# Shaping an antibody against a bacterial DUF4911 protein

The target is a bacterial DUF4911 domain-containing protein, and the binder is an antibody Fv.

Target sequence: MQRYFRVDRKNIAFLKFILEAYDGMAVMRTLGPHEGVVELMIAPDFERDVNEILDNLRGEFEVQPIDPPADIKEL

Starting design: VH: EVQLQQSGTVLARPGASVKMSCEASGYNFTRYYMHWLKKRPGQGLEWIGTIYPRNGDTSYNQRFKGKAKLTAVTSTSTAYMELSSLTNEDSAVYYCTRSLFPLFRALLFAYWGQGTTLTVSS VL: DIQMTQTTSSLSASLGDRVTISCRASQDIKDFLTWYQQKPDGTVKLLIYYAQILKSGVPSRFSGSGSGTDYSLTISNLEQEDVANYFCQQLYSSPATFGGGTKLEIK

The two are predicted to dock like this:
């Protein structure tokens, strides 16, 4: 399952560190490093857990859900 | 309101064992890692170990393997640390602390108990 | 183990001042640096993590900066409630290790 977010550029590395610290839960890649656009690939059984983590992060720094970028296929 | 309530001051003799507690409230006890730290006067803090209360999995600082044993009881939302073969070097304040994020093993100590003072004297 | 050093053990300043507390790591810790405040009554709060992210509920007069081996905590517009011991911690490499602390007092 794929989800897309805008985050402050300075927090991308830390967000990646958090989300990838769990074995097999999710993988994050940066699509727009200047714009702070990231893609999160969530393993099938971890969607609830990832949502809980993202909800907690919203209290700490901005993690704005967005629609899939129109130019994602040009990676 | 996350709260961690630790058990009271302990006086012990060398060679004994003690078990101290950390009762958690205000959050889902099974969703967050719990850590234990040691602070001796005039010295910095030391990380002792970590427990995941959901399944009891533990990891320890190598310096405390065999000294400390971490357990958790989910029905009472209480974490425990047992220290064995006590010496004067074990006299310290011990803290329990909860991780910042749910499910997150990394050592970010967001919420702290008030500390338990252990004094080991002959 | 990664050694964390706070060379200033105590610091005295006036209300309204800006103070800076330094922390140095024995190797690059890639911004995995956390700042804590321990009040005189013993209570401890996490202030800043990942060198610069302010924990929710912490006043914006606290800020963190630095990279590599050298990190700083800055407190602007110092208030009486800021009297505390401030210490850093790295989480880049296990085991987590801590600085010795810097006590801040108000003149």

The site on the target is mostly helical. It offers hydrophobic and aromatic side chains, including Phe14, Phe17, Ile18, Tyr22, Leu57 and Phe61, alongside acidic Asp49, Glu52 and Glu60. Numbering is sequential along each chain.

All structures and binding effects here are computed, not measured. Each design is built on and compared with the best so far, called the reference, which is initially the starting design.

## 1. Heavy-chain L103E

Problem: What happens when heavy-chain L103E puts an acid into CDR-H3?

Solution: The design is predicted to bind more weakly. Heavy-chain Leu103 rests against target Tyr22 and Asp49. The variant has no reliable pose, but glutamate would plausibly sacrifice packing and repel that aspartate.

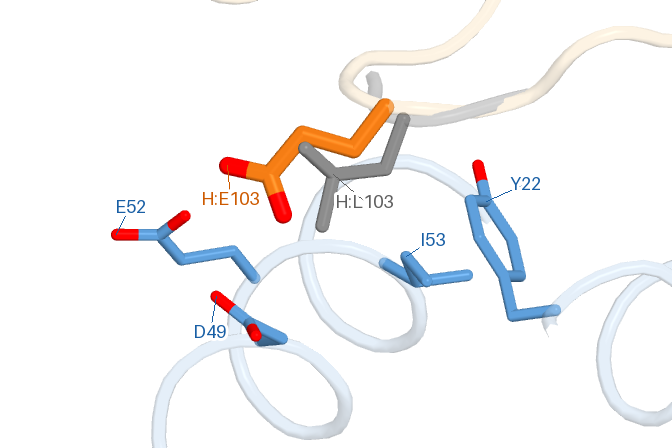
Heavy-chain L103E, with the old side chain gray, the new one orange, and target Tyr22, Asp49, Glu52 and Ile53 blue. In every panel, a dashed line is a polar contact in that particular model; a bond that most other predictions lack is treated as absent in the text.

## 2. Light-chain Y50K

Problem: How does light-chain Y50K, a positive charge in CDR-L2, affect binding?

Solution: This variant is predicted to bind more weakly. Light-chain Tyr50 lies against target Phe14, and a flexible, charged lysine is probably a poor partner for that ring. The new complex cannot be modelled with confidence.

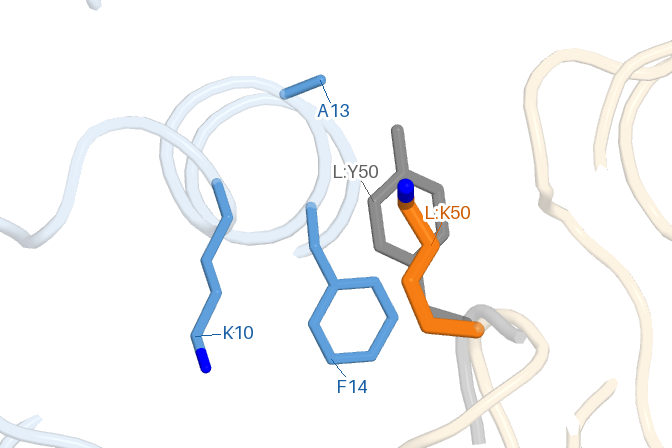
Light-chain Y50K beside target Lys10, Ala13 and Phe14.

## 3. Light-chain Y50M

Problem: What about an uncharged replacement there, light-chain Y50M?

Solution: It too is predicted to bind more weakly, with an uncertain pose. Methionine is hydrophobic but has no ring, which suggests that hydrophobicity alone cannot reproduce tyrosine's fit against target Phe14.

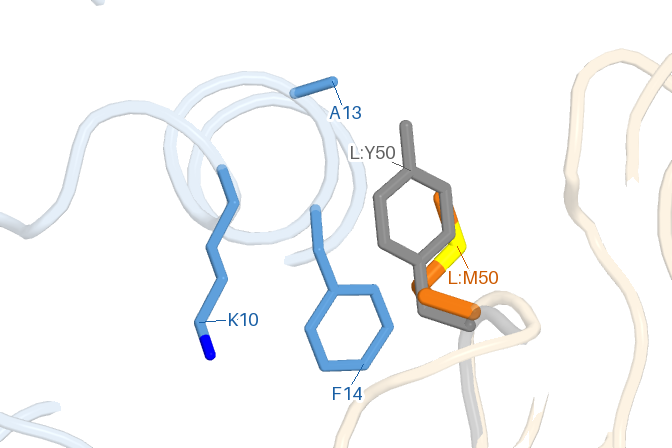
Light-chain Y50M with target Lys10, Ala13 and Phe14.

## 4. Light-chain L91H

Problem: What does light-chain L91H do in CDR-L3?

Solution: The antibody is predicted to bind more weakly. Light-chain Leu91 packs against target Phe17, whose nonpolar ring may suit the more polar histidine less well. No dependable pose is available to check this.

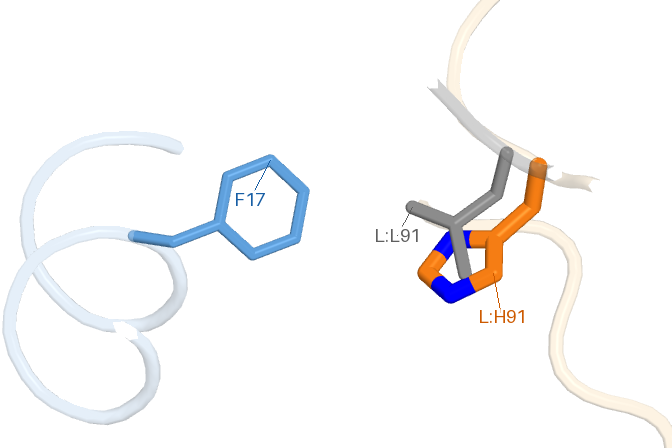
Light-chain L91H next to target Phe17.

## 5. Light-chain L54M

Problem: Does light-chain L54M in CDR-L2 alter binding?

Solution: Predicted binding is about the same, so the reference stays. Both leucine and methionine only graze target Glu60. Elsewhere, heavy-chain Tyr32 loses its hydrogen bond to target Asn56, with no evident net cost.

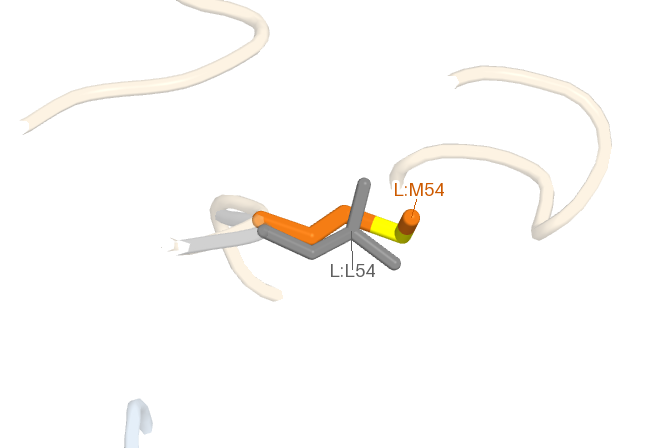
Light-chain L54M, with no target residue near enough to draw.

## 6. Heavy-chain F101L

Problem: What follows when heavy-chain F101L trades a CDR-H3 ring for a branched side chain?

Solution: The design is predicted to bind more tightly and becomes the reference. Phenylalanine contacts target Phe14, Ile18, Leu57 and Glu60, whereas leucine meets target Ile18, Asn56 and Leu57. Heavy-chain Leu100 and light-chain Lys55 now reach target Glu60, the lysine forming a salt bridge. The smaller side chain may preserve hydrophobic packing while freeing the acid for better partners.

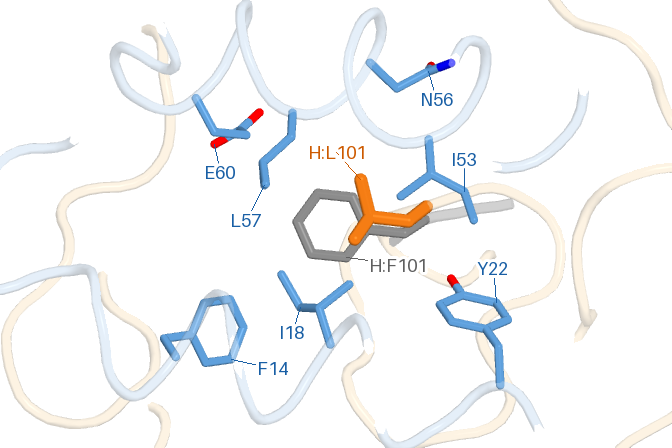
Heavy-chain F101L among target Phe14, Ile18, Asn56, Leu57 and Glu60.

## 7. Light-chain Y49V + I53L

Problem: How do light-chain Y49V + I53L, in the framework and CDR-L2 respectively, fare together?

Solution: The combination is predicted to bind more weakly. Light-chain Val49 still touches target Phe14 but lacks the hydroxyl that bonds to target Glu60. Light-chain Leu53 exchanges contact with target Phe61 for target Lys10. Light-chain Gln52 and Ser56 also lose hydrogen bonds, although the serine gains one to the backbone of target Gly59. Neither replacement can be blamed alone.

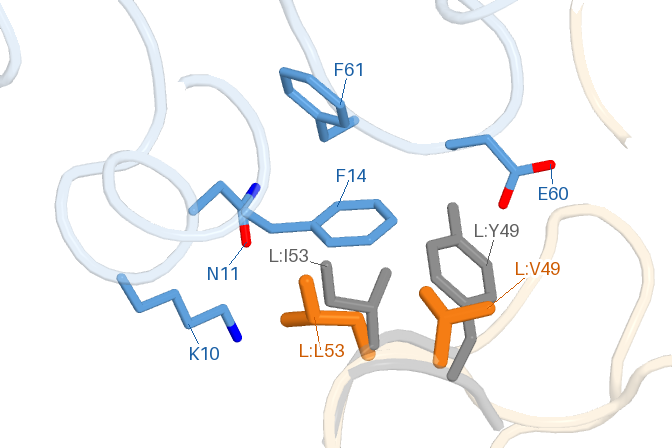
Light-chain Y49V + I53L with target Lys10, Asn11, Phe14, Glu60 and Phe61.

## 8. Heavy-chain F104I + light-chain Y50M

Problem: What if heavy-chain F104I + light-chain Y50M remove rings from CDR-H3 and CDR-L2?

Solution: This design is predicted to bind more weakly. Heavy-chain position 104 keeps target Ile18 but swaps target Phe17 and Tyr22 for Ala21 and Ile53. Light-chain Met50 keeps target Phe14 and loses target Ala13. Design 3 suggests that the methionine contributes, while isoleucine's own effect is unknown.

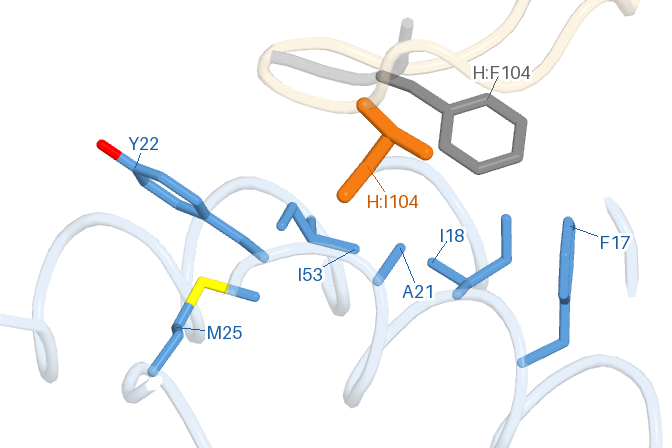
Heavy-chain F104I amid target Phe17, Ile18, Ala21, Tyr22 and Ile53.

## 9. Light-chain Y50E

Problem: How does a negative charge from light-chain Y50E perform?

Solution: With glutamate, the antibody is predicted to bind more weakly, and its placement is uncertain. The tyrosine covers target Ala13 and Phe14, nonpolar side chains unlikely to compensate for burying a charge.

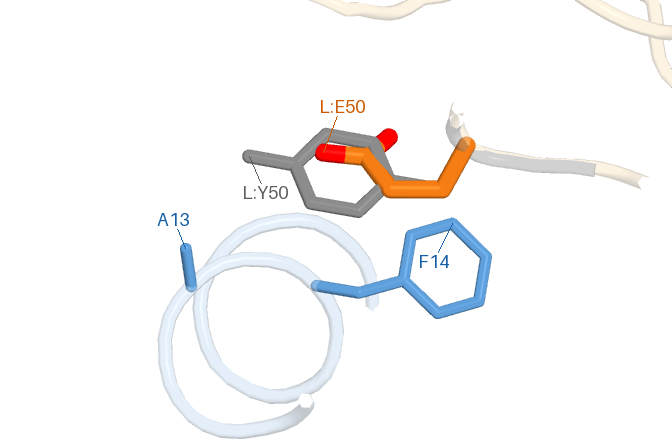
Light-chain Y50E beside target Ala13 and Phe14.

## 10. Light-chain I53V

Problem: What comes of trimming one carbon from CDR-L2 with light-chain I53V?

Solution: The trimmed design is predicted to bind more weakly. Isoleucine nestles against target Asn11, Phe14 and Phe61, while valine only brushes target Asn11 and Phe61. The lost reach apparently outweighs new packing between light-chain Tyr49 and target Glu60.

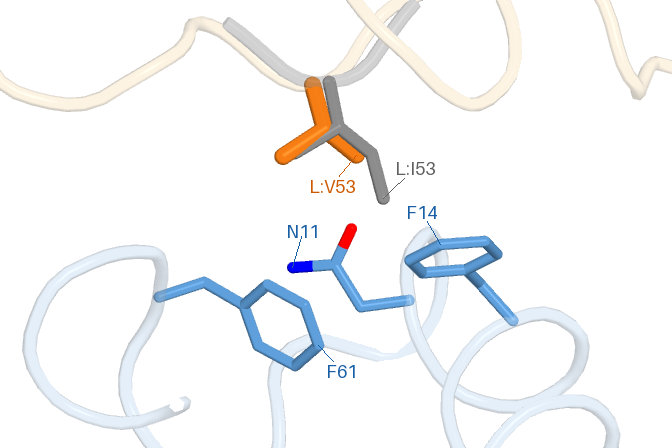
Light-chain I53V with target Asn11, Phe14 and Phe61.

## 11. Heavy-chain Y32I + light-chain K55Y

Problem: What do heavy-chain Y32I + light-chain K55Y, in CDR-H1 and CDR-L2, produce?

Solution: The result is predicted to bind more weakly, and in a different pose. Heavy-chain Tyr32's hydrogen bond to target Asn56 and light-chain Lys55's salt bridge to target Glu60 both disappear, and neither new residue keeps a consistent target contact. Either loss could matter.

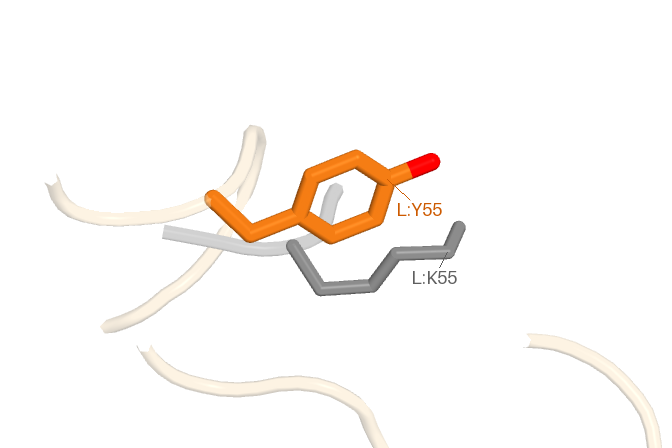
Light-chain K55Y, with the old binder laid onto the new pose and no target residue close enough to draw.

## 12. Light-chain I53A

Problem: How does light-chain I53A, leaving a methyl side chain, compare?

Solution: It is predicted to bind more weakly. Alanine makes no lasting target contact, and light-chain Gln52 loses its hydrogen bond to the backbone of target Lys10. Like valine, alanine seems too short to fill this space.

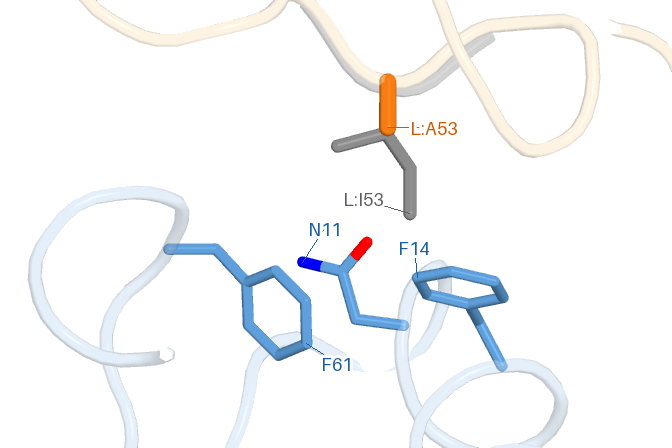
Light-chain I53A with target Asn11, Phe14 and Phe61.

## 13. Light-chain Y50L

Problem: What does a branched hydrophobic replacement, light-chain Y50L, bring?

Solution: This design is predicted to bind far more weakly, with no trustworthy pose. Tyrosine's flat ring seems to suit target Ala13 and Phe14 better than any alternative tried. The contacts do not explain why leucine costs so much.

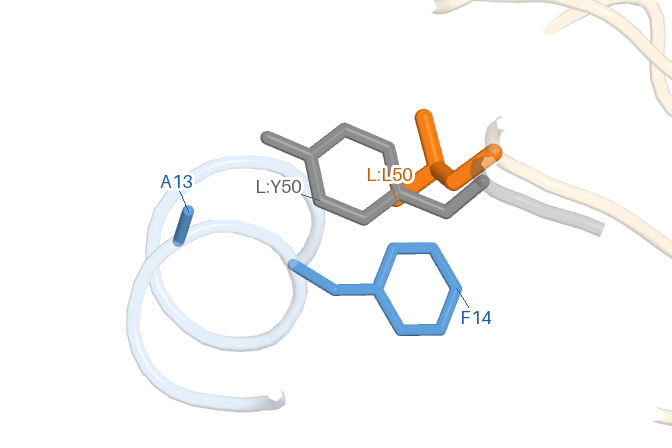
Light-chain Y50L near target Ala13 and Phe14.

## 14. Light-chain L54V

Problem: Does the smaller side chain of light-chain L54V make a difference?

Solution: Predicted binding is essentially unchanged, and the reference is kept. Valine, like leucine, only skims target Glu60, so this position probably contributes little.

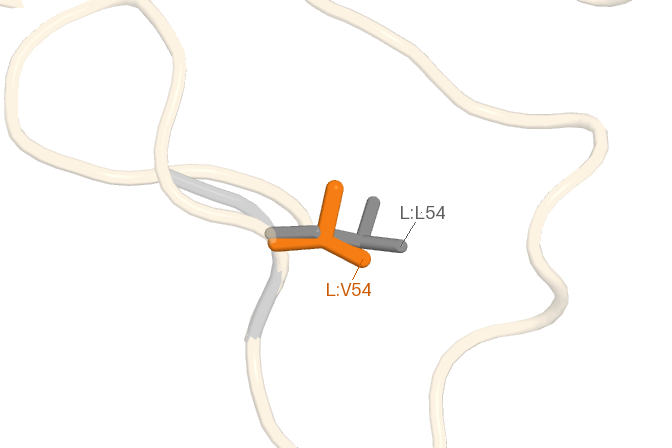
Light-chain L54V, with no target residue within drawing range.

## 15. Light-chain L91Y

Problem: What happens when light-chain L91Y adds a large ring to CDR-L3?

Solution: The design is predicted to bind more tightly and becomes the reference, retaining heavy-chain F101L. Leucine packs against target Phe17, yet tyrosine only grazes target Phe14 and Phe17, so the benefit may be indirect. Target Tyr22 gains a hydrogen bond with heavy-chain Tyr33, switches its backbone partner from heavy-chain Pro102 to Leu103, and loses packing from heavy-chain Phe104. Heavy-chain Leu100 shifts from target Glu60 to Phe14.

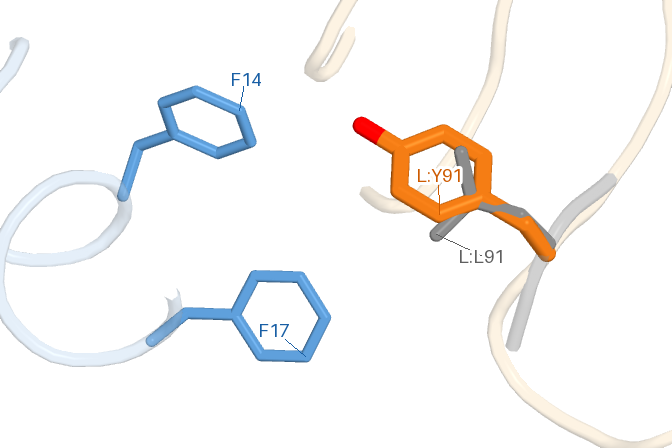
Light-chain L91Y beside target Phe14 and Phe17.

## 16. Heavy-chain A106L

Problem: How does extra bulk in CDR-H3, from heavy-chain A106L, play out?

Solution: The bulkier variant is predicted to bind more weakly. Both side chains contact target Phe17, but leucine may displace its neighbours. Although some packing is gained elsewhere, heavy-chain Tyr33 loses its bond to target Tyr22, and heavy-chain Leu100 and Leu101 leave target Phe14 and Asn56, respectively.

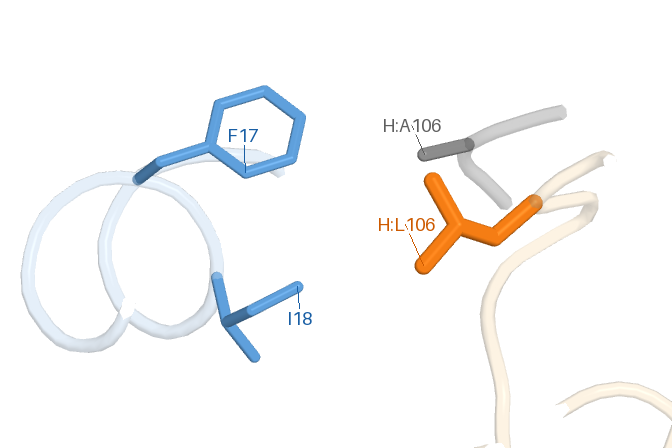
Heavy-chain A106L with target Phe17 and Ile18.

## 17. Heavy-chain F104L + light-chain F32P

Problem: What if heavy-chain F104L + light-chain F32P replace phenylalanines in CDR-H3 and CDR-L1?

Solution: The combination is predicted to bind more tightly and becomes the reference. Heavy-chain Leu104 keeps target Ile18, gives up target Phe14 and Phe17, and hydrogen-bonds through its backbone to target Tyr22. Light-chain Pro32 maintains contact with target Phe17. Light-chain Tyr50 now reaches that ring too, and heavy-chain Leu108 meets target Phe14, though heavy-chain Leu103 and light-chain Gln52 lose some packing. Smaller side chains may let the loops settle closer, but neither replacement can be credited separately.

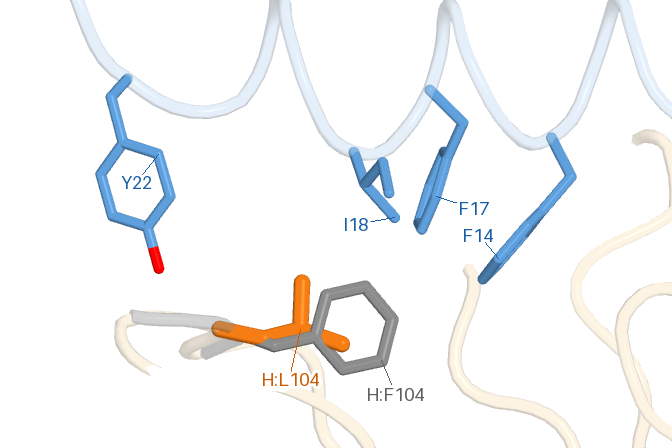
Heavy-chain F104L among target Phe14, Phe17, Ile18 and Tyr22.

## What this target wants

Design 17 is the best overall and is predicted to bind far more tightly than the start. It carries heavy-chain F101L + F104L and light-chain F32P + L91Y.

Final design: VH: EVQLQQSGTVLARPGASVKMSCEASGYNFTRYYMHWLKKRPGQGLEWIGTIYPRNGDTSYNQRFKGKAKLTAVTSTSTAYMELSSLTNEDSAVYYCTRSLLPLLRALLFAYWGQGTTLTVSS VL: DIQMTQTTSSLSASLGDRVTISCRASQDIKDPLTWYQQKPDGTVKLLIYYAQILKSGVPSRFSGSGSGTDYSLTISNLEQEDVANYFCQQYYSSPATFGGGTKLEIK

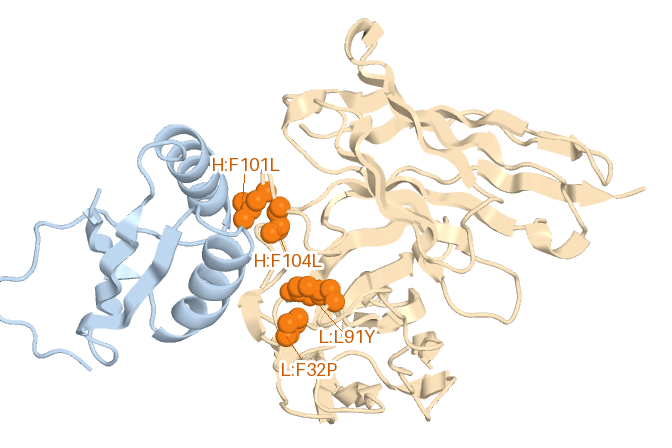
The final complex, with the target pale blue, the binder pale orange and side chains that differ from the start as orange spheres.

The predictions favor well-fitted hydrophobic cover over target Phe14, Phe17, Ile18 and Leu57. In the heavy chain, that means leucine at 101, small alanine at 106, and leucine at 104 when paired with light-chain Pro32. In the light chain, it means tyrosines at 50 and 91 and isoleucine at 53, while 54 tolerates the other hydrophobic residues tried.

The favored model also keeps polar partners around this patch. Light-chain Tyr49, Lys55 and Ser56 engage target Glu60, heavy-chain Arg31 pairs with target Asp49 and Glu52, heavy-chain Tyr32 bonds to target Asn56, and the CDR-H3 backbone bonds to target Tyr22.

The predictions argue against losing the ring at light-chain 50, shortening light-chain 53, placing histidine at light-chain 91, adding bulk at heavy-chain 106, or putting an acid at heavy-chain 103.